Q: The target is the phage transcriptional regulator AlpA from Chlorobiaceae.

Target sequence: MMNVSRFYRLREIIGDRKQGIPGIVPISRAAWYAGIKEGRYPKPVKLSEKTSAWRASDIEMLVERLSKGLWNEQVEE

Starting nanobody: QVQLVESGGGVVQAGGSLRLSCAASGSIPRGSVMAWYRQAPGNVRRLVAAIILLGGRKNYEDSVRGRFTISRDNAENTVSLQMNSLKPEDTAIYYCNVKRLNLDGKGGENSWGQGTQVTVSS

Predicted structure:
């Protein structure tokens, strides 16, 4: 049985406040693509000539990497 | 910002169970981490359990692993903490937390609930 890959579209990743889509990691479109260019965020795959998307596994890895410090955080009060 | 309301706290005998719930108002980005912390008198507030909303990966403090289960209700922006085999040392104020990831790598923004008291009598 073939593995099934899931994909996220841009609005699912960065959100769309006007359409009520909160996103996964809300930032501007410009900041997202700048980060891709700088190698900080995963590159998209083309599903068709007009359709770019990101592998869910790549986005999940990004989120886990960004959250790594939070698992070890203590609230000092 | 997000407002958090905890419920489910109370007084219970050692060996008993409680289920805490945390309802979040407003939109939470799916890359956020929802967590339960607790604070006993005279101590710092410490992480008890956390769940990354995207993918559902969970983490627990060692003293509660196997006894506590964090879970989320996908439909309701609600995170729960099932607490089984409770011990007197679990007595604390339990706080719900939502942490939004900061893409510039400098921590995250926190939202905190007001806390709910859990008291485990021997």
């Amino acid at each position: 049985m073939m593995n099934v890959s899931r994909f996220y579209r841009l609005r699912e990743i960065i959100g769309d406040r006007k359409q009520g889509i909160p996103g996964i990691v809300p930032i501007s479109r410009a900041a997202w693509y700048a980060g891709i260019k700088e190698g900080r965020y995963p590159k998209p795959v083309k599903l068709s000539e007009k359709t770019s998307a990101w592998r869910a596994s790549d986005i999940e890895m990004l989120v886990e990497r960004l959250s790594k410090g939070l698992w070890n955080e203590q609230v000092e009060e | 910002q997000v407002q958090l309301v905890e419920s489910g706290g109370g007084v219970v005998q050692a060996g008993g169970s409680l289920r805490l719930s945390c309802a979040a108002s407003g939109s939470i980005p799916r890359g956020s981490v929802m967590a339960w912390y607790r604070q006993a008198p005279g101590n710092v507030r410490r992480l008890v359990a956390a769940i990354i909303l995207l993918g559902g990966r969970k983490n627990y403090e060692d003293s509660v692993r196997g006894r506590f289960t964090i879970s989320r209700d996908n439909a309701e922006n609600t995170v729960s903490l099932q607490m089984n085999s409770l011990k007197p040392e679990d007595t604390a104020i339990y706080y719900c937390n939502v942490k939004r990831l900061n893409l510039d790598g400098k921590g995250g923004e926190n939202s905190w609930g007001q806390g709910t008291q859990v008291t485990v009598s021997s």

A: Every structure and binding outcome here comes from computation rather than experiment.

Q: With residues numbered sequentially along each chain, the binder's Leu101 in CDR3 rests against the target's Val63 and Leu66. Does Leu101Tyr disrupt association?

A: No, predicted association is about the same, so the starting design remains the reference. Tyrosine keeps the Leu66 contact and hydrogen-bonds to that residue's backbone, which may offset losing Val63.

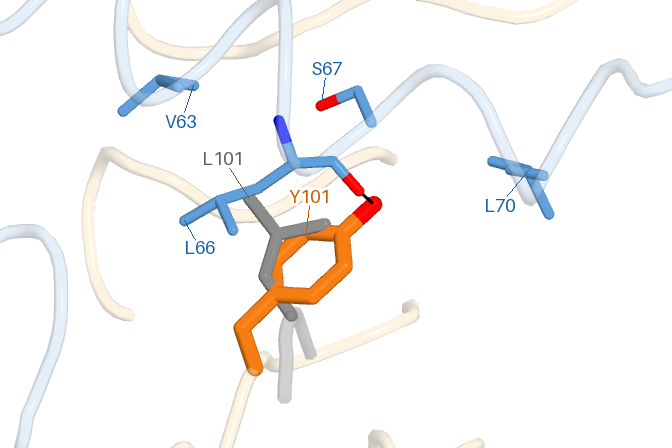
Leu101Tyr near the target's Val63 and Leu66, with the old side chain gray, the new one orange and target residues blue. Each close-up shows one of several predicted models, with close polar atoms joined by dashes; only those that persist from model to model count as bonds in the text.

Q: Lys99 in CDR3 touches the target's Leu70 and forms a salt bridge with Glu73. Is Lys99Glu a neutral change?

A: No, it's predicted to be detrimental, and lysine stays. The variant has no reliably modelled pose, but a negative charge facing Glu73 would plausibly turn attraction into repulsion.

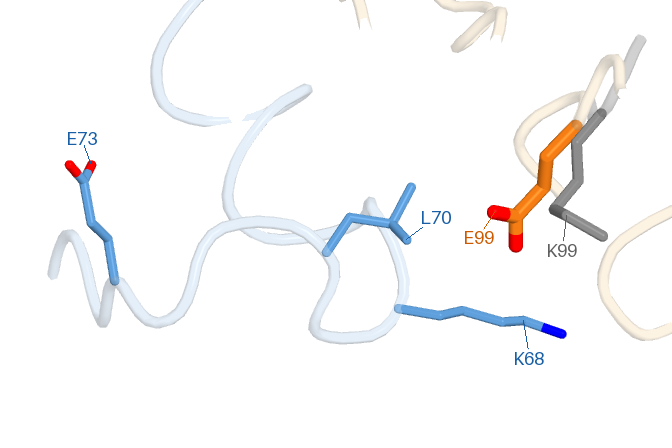
Lys99Glu with the target's Lys68, Leu70 and Glu73.

Q: Gly31 in CDR1 makes a backbone hydrogen bond to the backbone of the target's Ile24. What is the impact of Gly31Asp?

A: Predicted binding strength falls sharply, so glycine is retained. The variant's placement is too uncertain to read contacts from. Such a close backbone approach may leave little room for a side chain, particularly a charged one in hydrophobic surroundings.

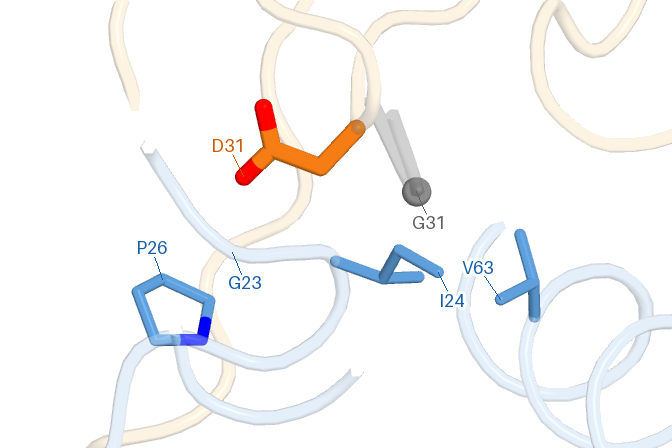
Gly31Asp with the target's Gly23, Ile24, Pro26 and Val63.

Q: Pro29, also in CDR1, lies against the target's Pro26. Is Pro29Ile an upgrade over the reference?

A: Yes, it's a predicted upgrade and becomes the new reference. Isoleucine still meets Pro26. Elsewhere, the binder's Val44 reaches the target's Gln74 and Leu103 reaches Trp32, while the binder's Arg30 loses its backbone bond to Gly23 and Tyr37 leaves Val75. Removing proline's constraint may let the loop settle differently, though these mixed changes don't clearly explain the gain.

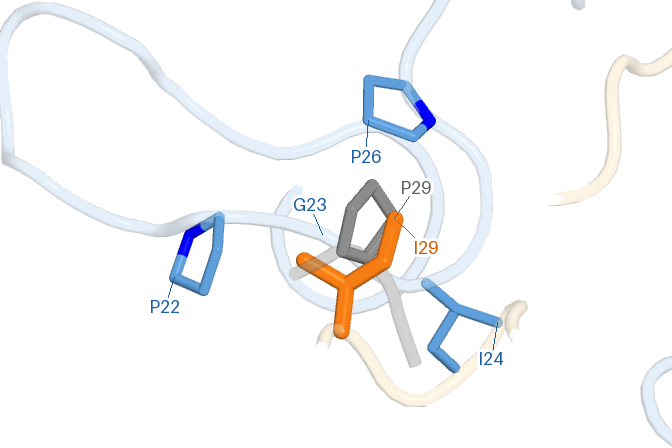
Pro29Ile beside the target's Pro22, Gly23, Ile24 and Pro26.

Q: Arg57 in CDR2 lies against the target's Glu64 and forms a salt bridge with it. Would Arg57His improve, impair or maintain binding?

A: It likely maintains predicted binding, and the reference keeps arginine. Histidine touches Glu64 without the salt bridge, suggesting that this charge pair contributes little.

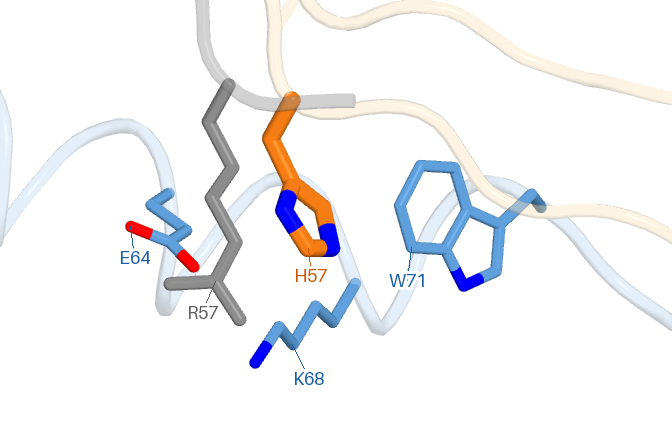
Arg57His with the target's Glu64, Lys68 and Trp71.

Q: Ile52 in CDR2 contacts the target's Glu64 and Ser67. Which binds more tightly, the Ile52Trp variant or the reference?

A: The reference does, by prediction, so isoleucine stays. Tryptophan keeps both contacts and adds a hydrogen bond to Ser67, but the binder's Lys99 loses its salt bridge to Glu73. The large ring may nudge the partners out of their preferred alignment.

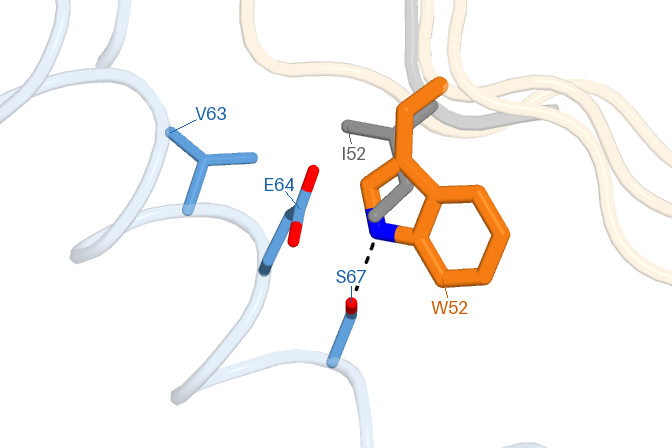
Ile52Trp against the target's Val63, Glu64 and Ser67.

Q: The binder's Leu101 now touches the target's Val63, Leu66 and Ser67. Does Leu101Ile disrupt association?

A: No, predicted association is promoted, and this design becomes the reference. Isoleucine gives up Val63, keeps Leu66 and Ser67, and adds Val25, Pro26 and Leu70. The binder's Ile29 also gains the target's Pro22, Ile24 and Val25, although Leu54 loses Ile24 and Leu103 loses Trp32. Branching closer to the backbone seems to suit the space between the target's loop and helix.

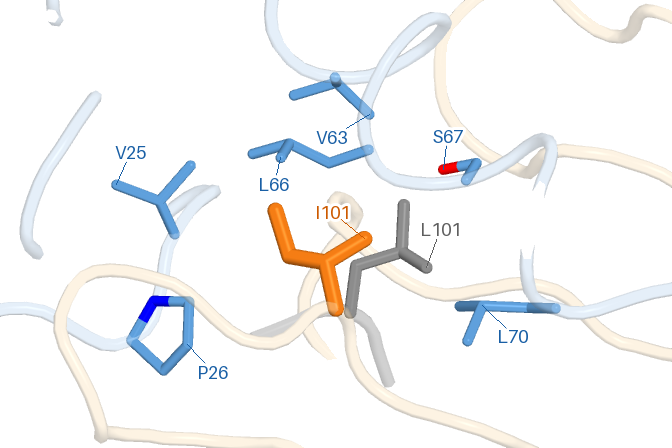
Leu101Ile among the target's Val25, Pro26, Val63, Leu66, Ser67 and Leu70.

Q: That isoleucine spans the target's Val25, Pro26, Leu66, Ser67 and Leu70. Is Ile101Trp neutral?

A: No, the prediction is that it's detrimental, and isoleucine is kept. Tryptophan touches Val63, Leu66 and Leu70 but no longer Val25, Pro26 or Ser67. The binder's Leu54 regains Ile24, yet Ile29 loses Pro22 and Val25, and Gly31 loses its backbone bond to Ile24. The bulk probably pushes CDR1 away from the target's loop.

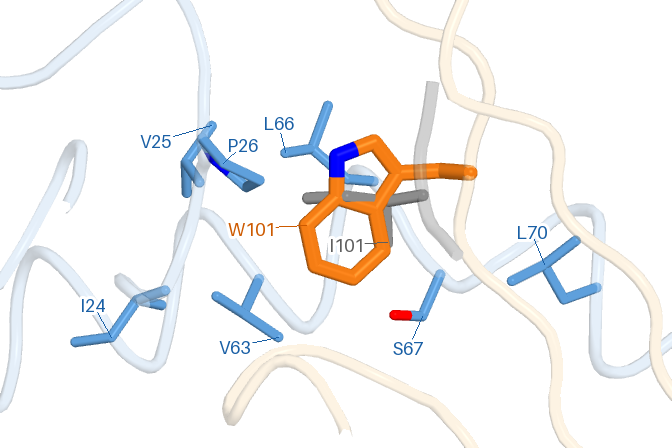
Ile101Trp with the target's Ile24, Val25, Pro26, Val63, Leu66 and Leu70.

Q: Asp104 in CDR3 touches the target's Ile27 and forms a salt bridge with Arg40. How does Asp104Phe affect binding strength?

A: Computed binding strength decreases greatly, so aspartate stays. Phenylalanine only grazes the target's Tyr41, and the binder's Ile29 loses Pro22, Ile24 and Val25, though Leu54 picks up Ile24. The likely cost is giving up a charge pair for a ring that finds little to pack against.

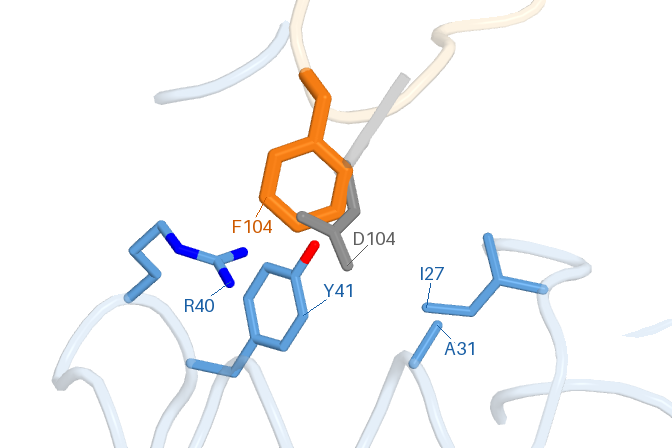
Asp104Phe near the target's Ile27, Arg40 and Tyr41.

Q: Gly55 in CDR2 has no consistent contact with the target. Is Gly55Thr an upgrade?

A: Yes, it's a large predicted upgrade and becomes the reference. Threonine nestles against the target's Glu60 and Glu64 and hydrogen-bonds to Glu64. The binder's Arg30 recovers its backbone bond to Gly23, Leu54 trades Ile59 for Ile24, and Leu103 gains Pro26, while Arg100 loses Pro26 and Ile29 loses Pro22. A small hydroxyl-bearing side chain appears to fill unused space beside the acidic helix face.

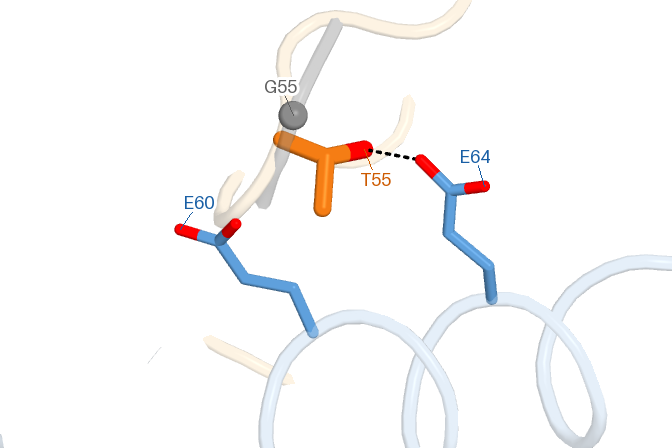
Gly55Thr beside the target's Glu60 and Glu64.

Q: The binder's Ile52 now meets the target's Glu64, Ser67 and Trp71. Is Ile52Leu expected to improve, impair or maintain binding?

A: It's expected to maintain it, and the reference is unchanged. Leucine keeps those contacts and adds Val63. The binder's Arg57 gains Trp71 and Ile101 gains Val63, but framework residues Tyr37 and Leu47 lose hydrogen bonds to the target's backbone at Asn72 and Glu73. These shifts may cancel, with either medium-sized aliphatic residue fitting here.

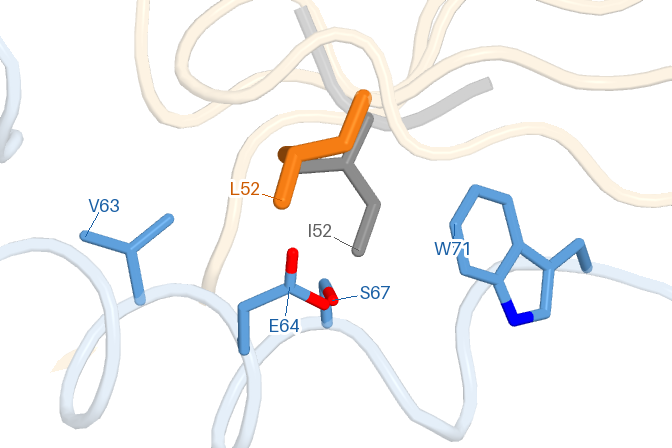
Ile52Leu with the target's Val63, Glu64, Ser67 and Trp71.

Q: The binder's Arg57 still forms its salt bridge with the target's Glu64, now with Thr55 nearby. In this setting, which binds more tightly, the Arg57His variant or the reference?

A: Neither; they look equivalent in the predictions, so arginine remains. Histidine hydrogen-bonds to Glu64 and touches Trp71, while the binder's Val33 loses Trp71 and Tyr37 loses its bond to Asn72. Again the salt bridge seems replaceable.

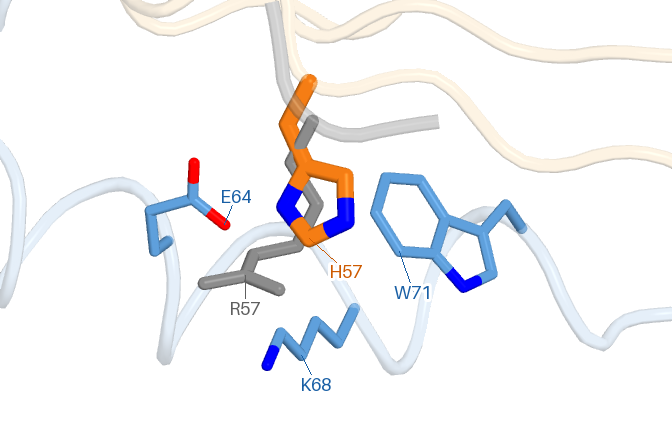
Arg57His near the target's Glu64, Lys68 and Trp71.

Q: Arg100 in CDR3 only brushes the target's Leu70. Does Arg100Thr disrupt association?

A: No, modelled association is essentially unaffected, and the substitution isn't carried forward. Threonine makes equally slight contact, and the binder's Leu103 loses the target's Tyr41. This side chain probably contributes little to the interface.

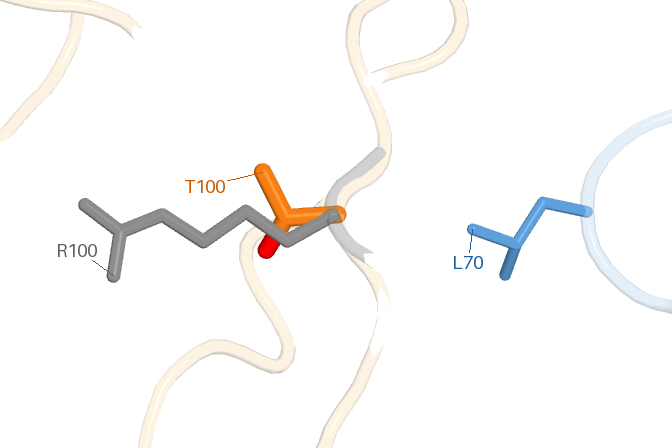
Arg100Thr near the target's Leu70.

Q: The binder's Ile101 currently contacts the target's Pro26, Leu66 and Ser67. Is going back with Ile101Leu a neutral change?

A: No, it's computed to be detrimental, so isoleucine stays. Leucine returns to Val63 and Leu66, leaving Pro26 and Ser67. The binder's Val33 also loses Trp71, and Leu103 loses Pro26. Since leucine and isoleucine are isomers, the preference points to shape rather than size.

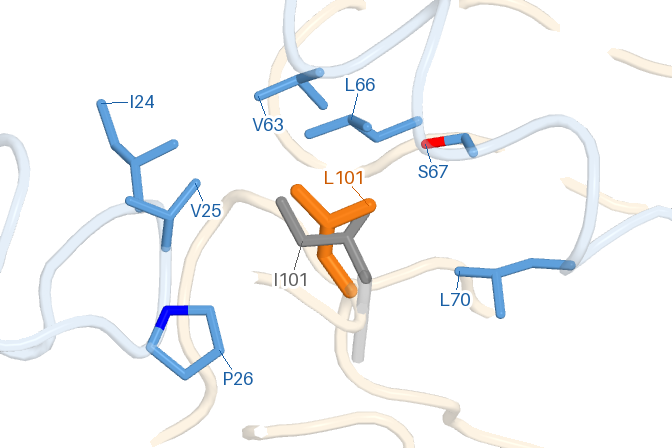
Ile101Leu among the target's Val25, Pro26, Val63, Leu66 and Ser67.

Q: Asn102 in CDR3 has only marginal contact with the target's Leu66. What does Asn102Ala do to binding strength?

A: Predicted binding strength is about the same, and the reference keeps asparagine. Alanine likewise just skims Leu66, so the amide group apparently offers the target little.

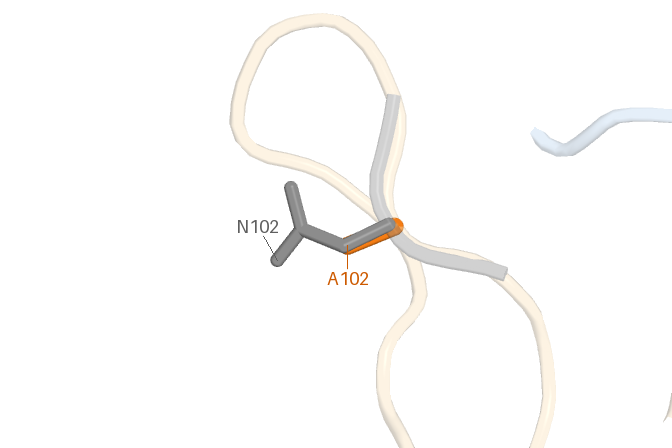
Asn102Ala, with no target residue close enough to be drawn.

Q: Ser27 in CDR1 now scarcely reaches the target's Pro22. Is Ser27Met an upgrade?

A: No, it's a sideways move in the predictions, and serine stays. Methionine does lie against the target's Gly20 and Pro22, but a flexible side chain at the rim may bury too little surface to matter.

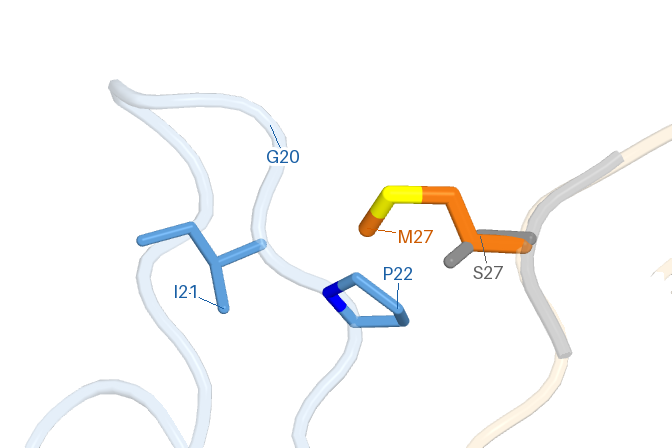
Ser27Met beside the target's Gly20, Ile21 and Pro22.

Q: The binder's Ile29 lies along the target's Gly23, Ile24, Val25 and Pro26. Would Ile29Leu improve, impair or maintain binding?

A: It likely maintains computed binding, so the reference holds. Leucine covers the same stretch, although the binder's Ile101 loses Pro26. Unlike position 101, this site seems to accept either branching pattern.

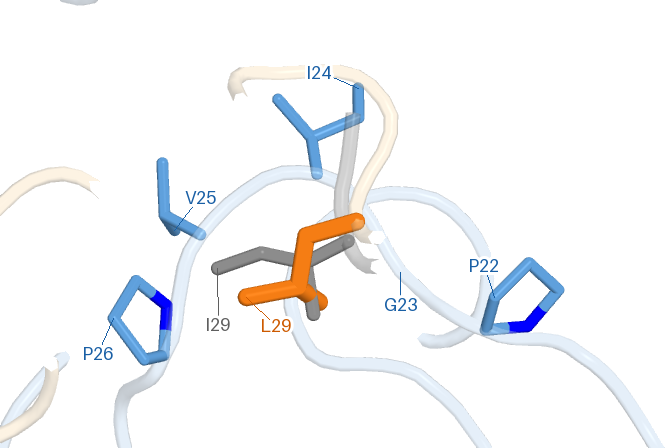
Ile29Leu along the target's loop from Pro22 to Pro26.

Q: Ile28 in CDR1 makes only glancing contact with the target's Pro22. Which binds more tightly, the Ile28Val variant or the reference?

A: Neither; they're predicted to be about equal, and isoleucine is retained. Valine is just as peripheral to Pro22, so shortening the side chain probably removes nothing the interface uses.

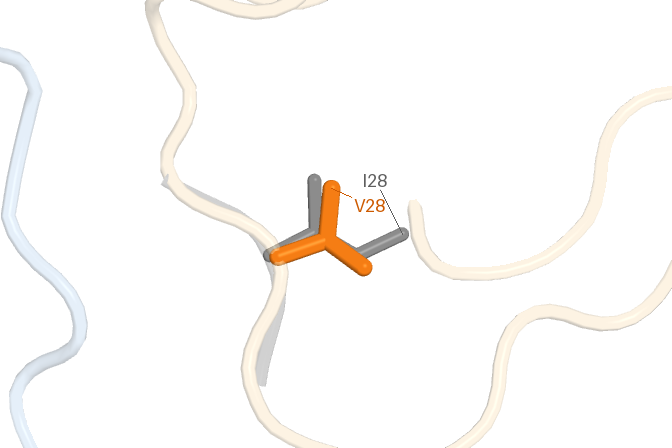
Ile28Val, with no target residue near enough to be shown.

Q: Which design is best overall?

A: The one with Pro29Ile + Gly55Thr + Leu101Ile. It's predicted to bind far better than the starting nanobody, and its interface is modelled with confidence.

Final sequence: QVQLVESGGGVVQAGGSLRLSCAASGSIIRGSVMAWYRQAPGNVRRLVAAIILLTGRKNYEDSVRGRFTISRDNAENTVSLQMNSLKPEDTAIYYCNVKRINLDGKGGENSWGQGTQVTVSS

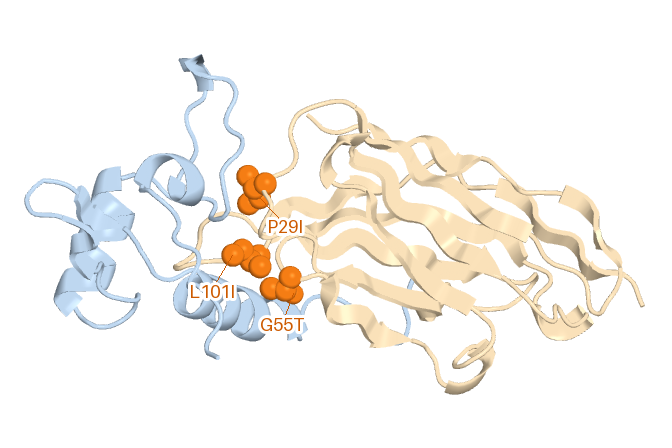
The whole final complex, with the target pale blue, the binder pale orange and side chains that differ from the start as orange spheres.

Q: What does this target want from a binder?

A: The predictions favor compact hydrophobic side chains against the target's loop from Gly23 to Ile27 and the neighboring helix. That means isoleucine or leucine at binder position 29, and isoleucine at 101, where it bridges Pro26 and Leu66. Isoleucine or leucine also suits position 52, beside the target's Ser67 and Trp71. Glycine at 31 is favored where the binder's backbone pairs with Ile24.

Among polar residues, the predictions favor threonine at binder position 55 facing Glu60 and Glu64, and aspartate at 104 facing Arg40 and Tyr41. Lysine is preferred to glutamate at 99, though its salt bridge is absent from the final model. The binder's Leu54, Leu103 and the framework residues lining the target's tail from Trp71 to Val75 also form much of the modelled interface, but their preferences are untested.

The predictions disfavor tryptophan at binder positions 52 and 101, aspartate at 31, glutamate at 99 and phenylalanine at 104. Positions 27, 28, 57, 100 and 102 tolerate the substitutions tried without predicted benefit, so an added contact matters only if the surrounding interface fits better as a result.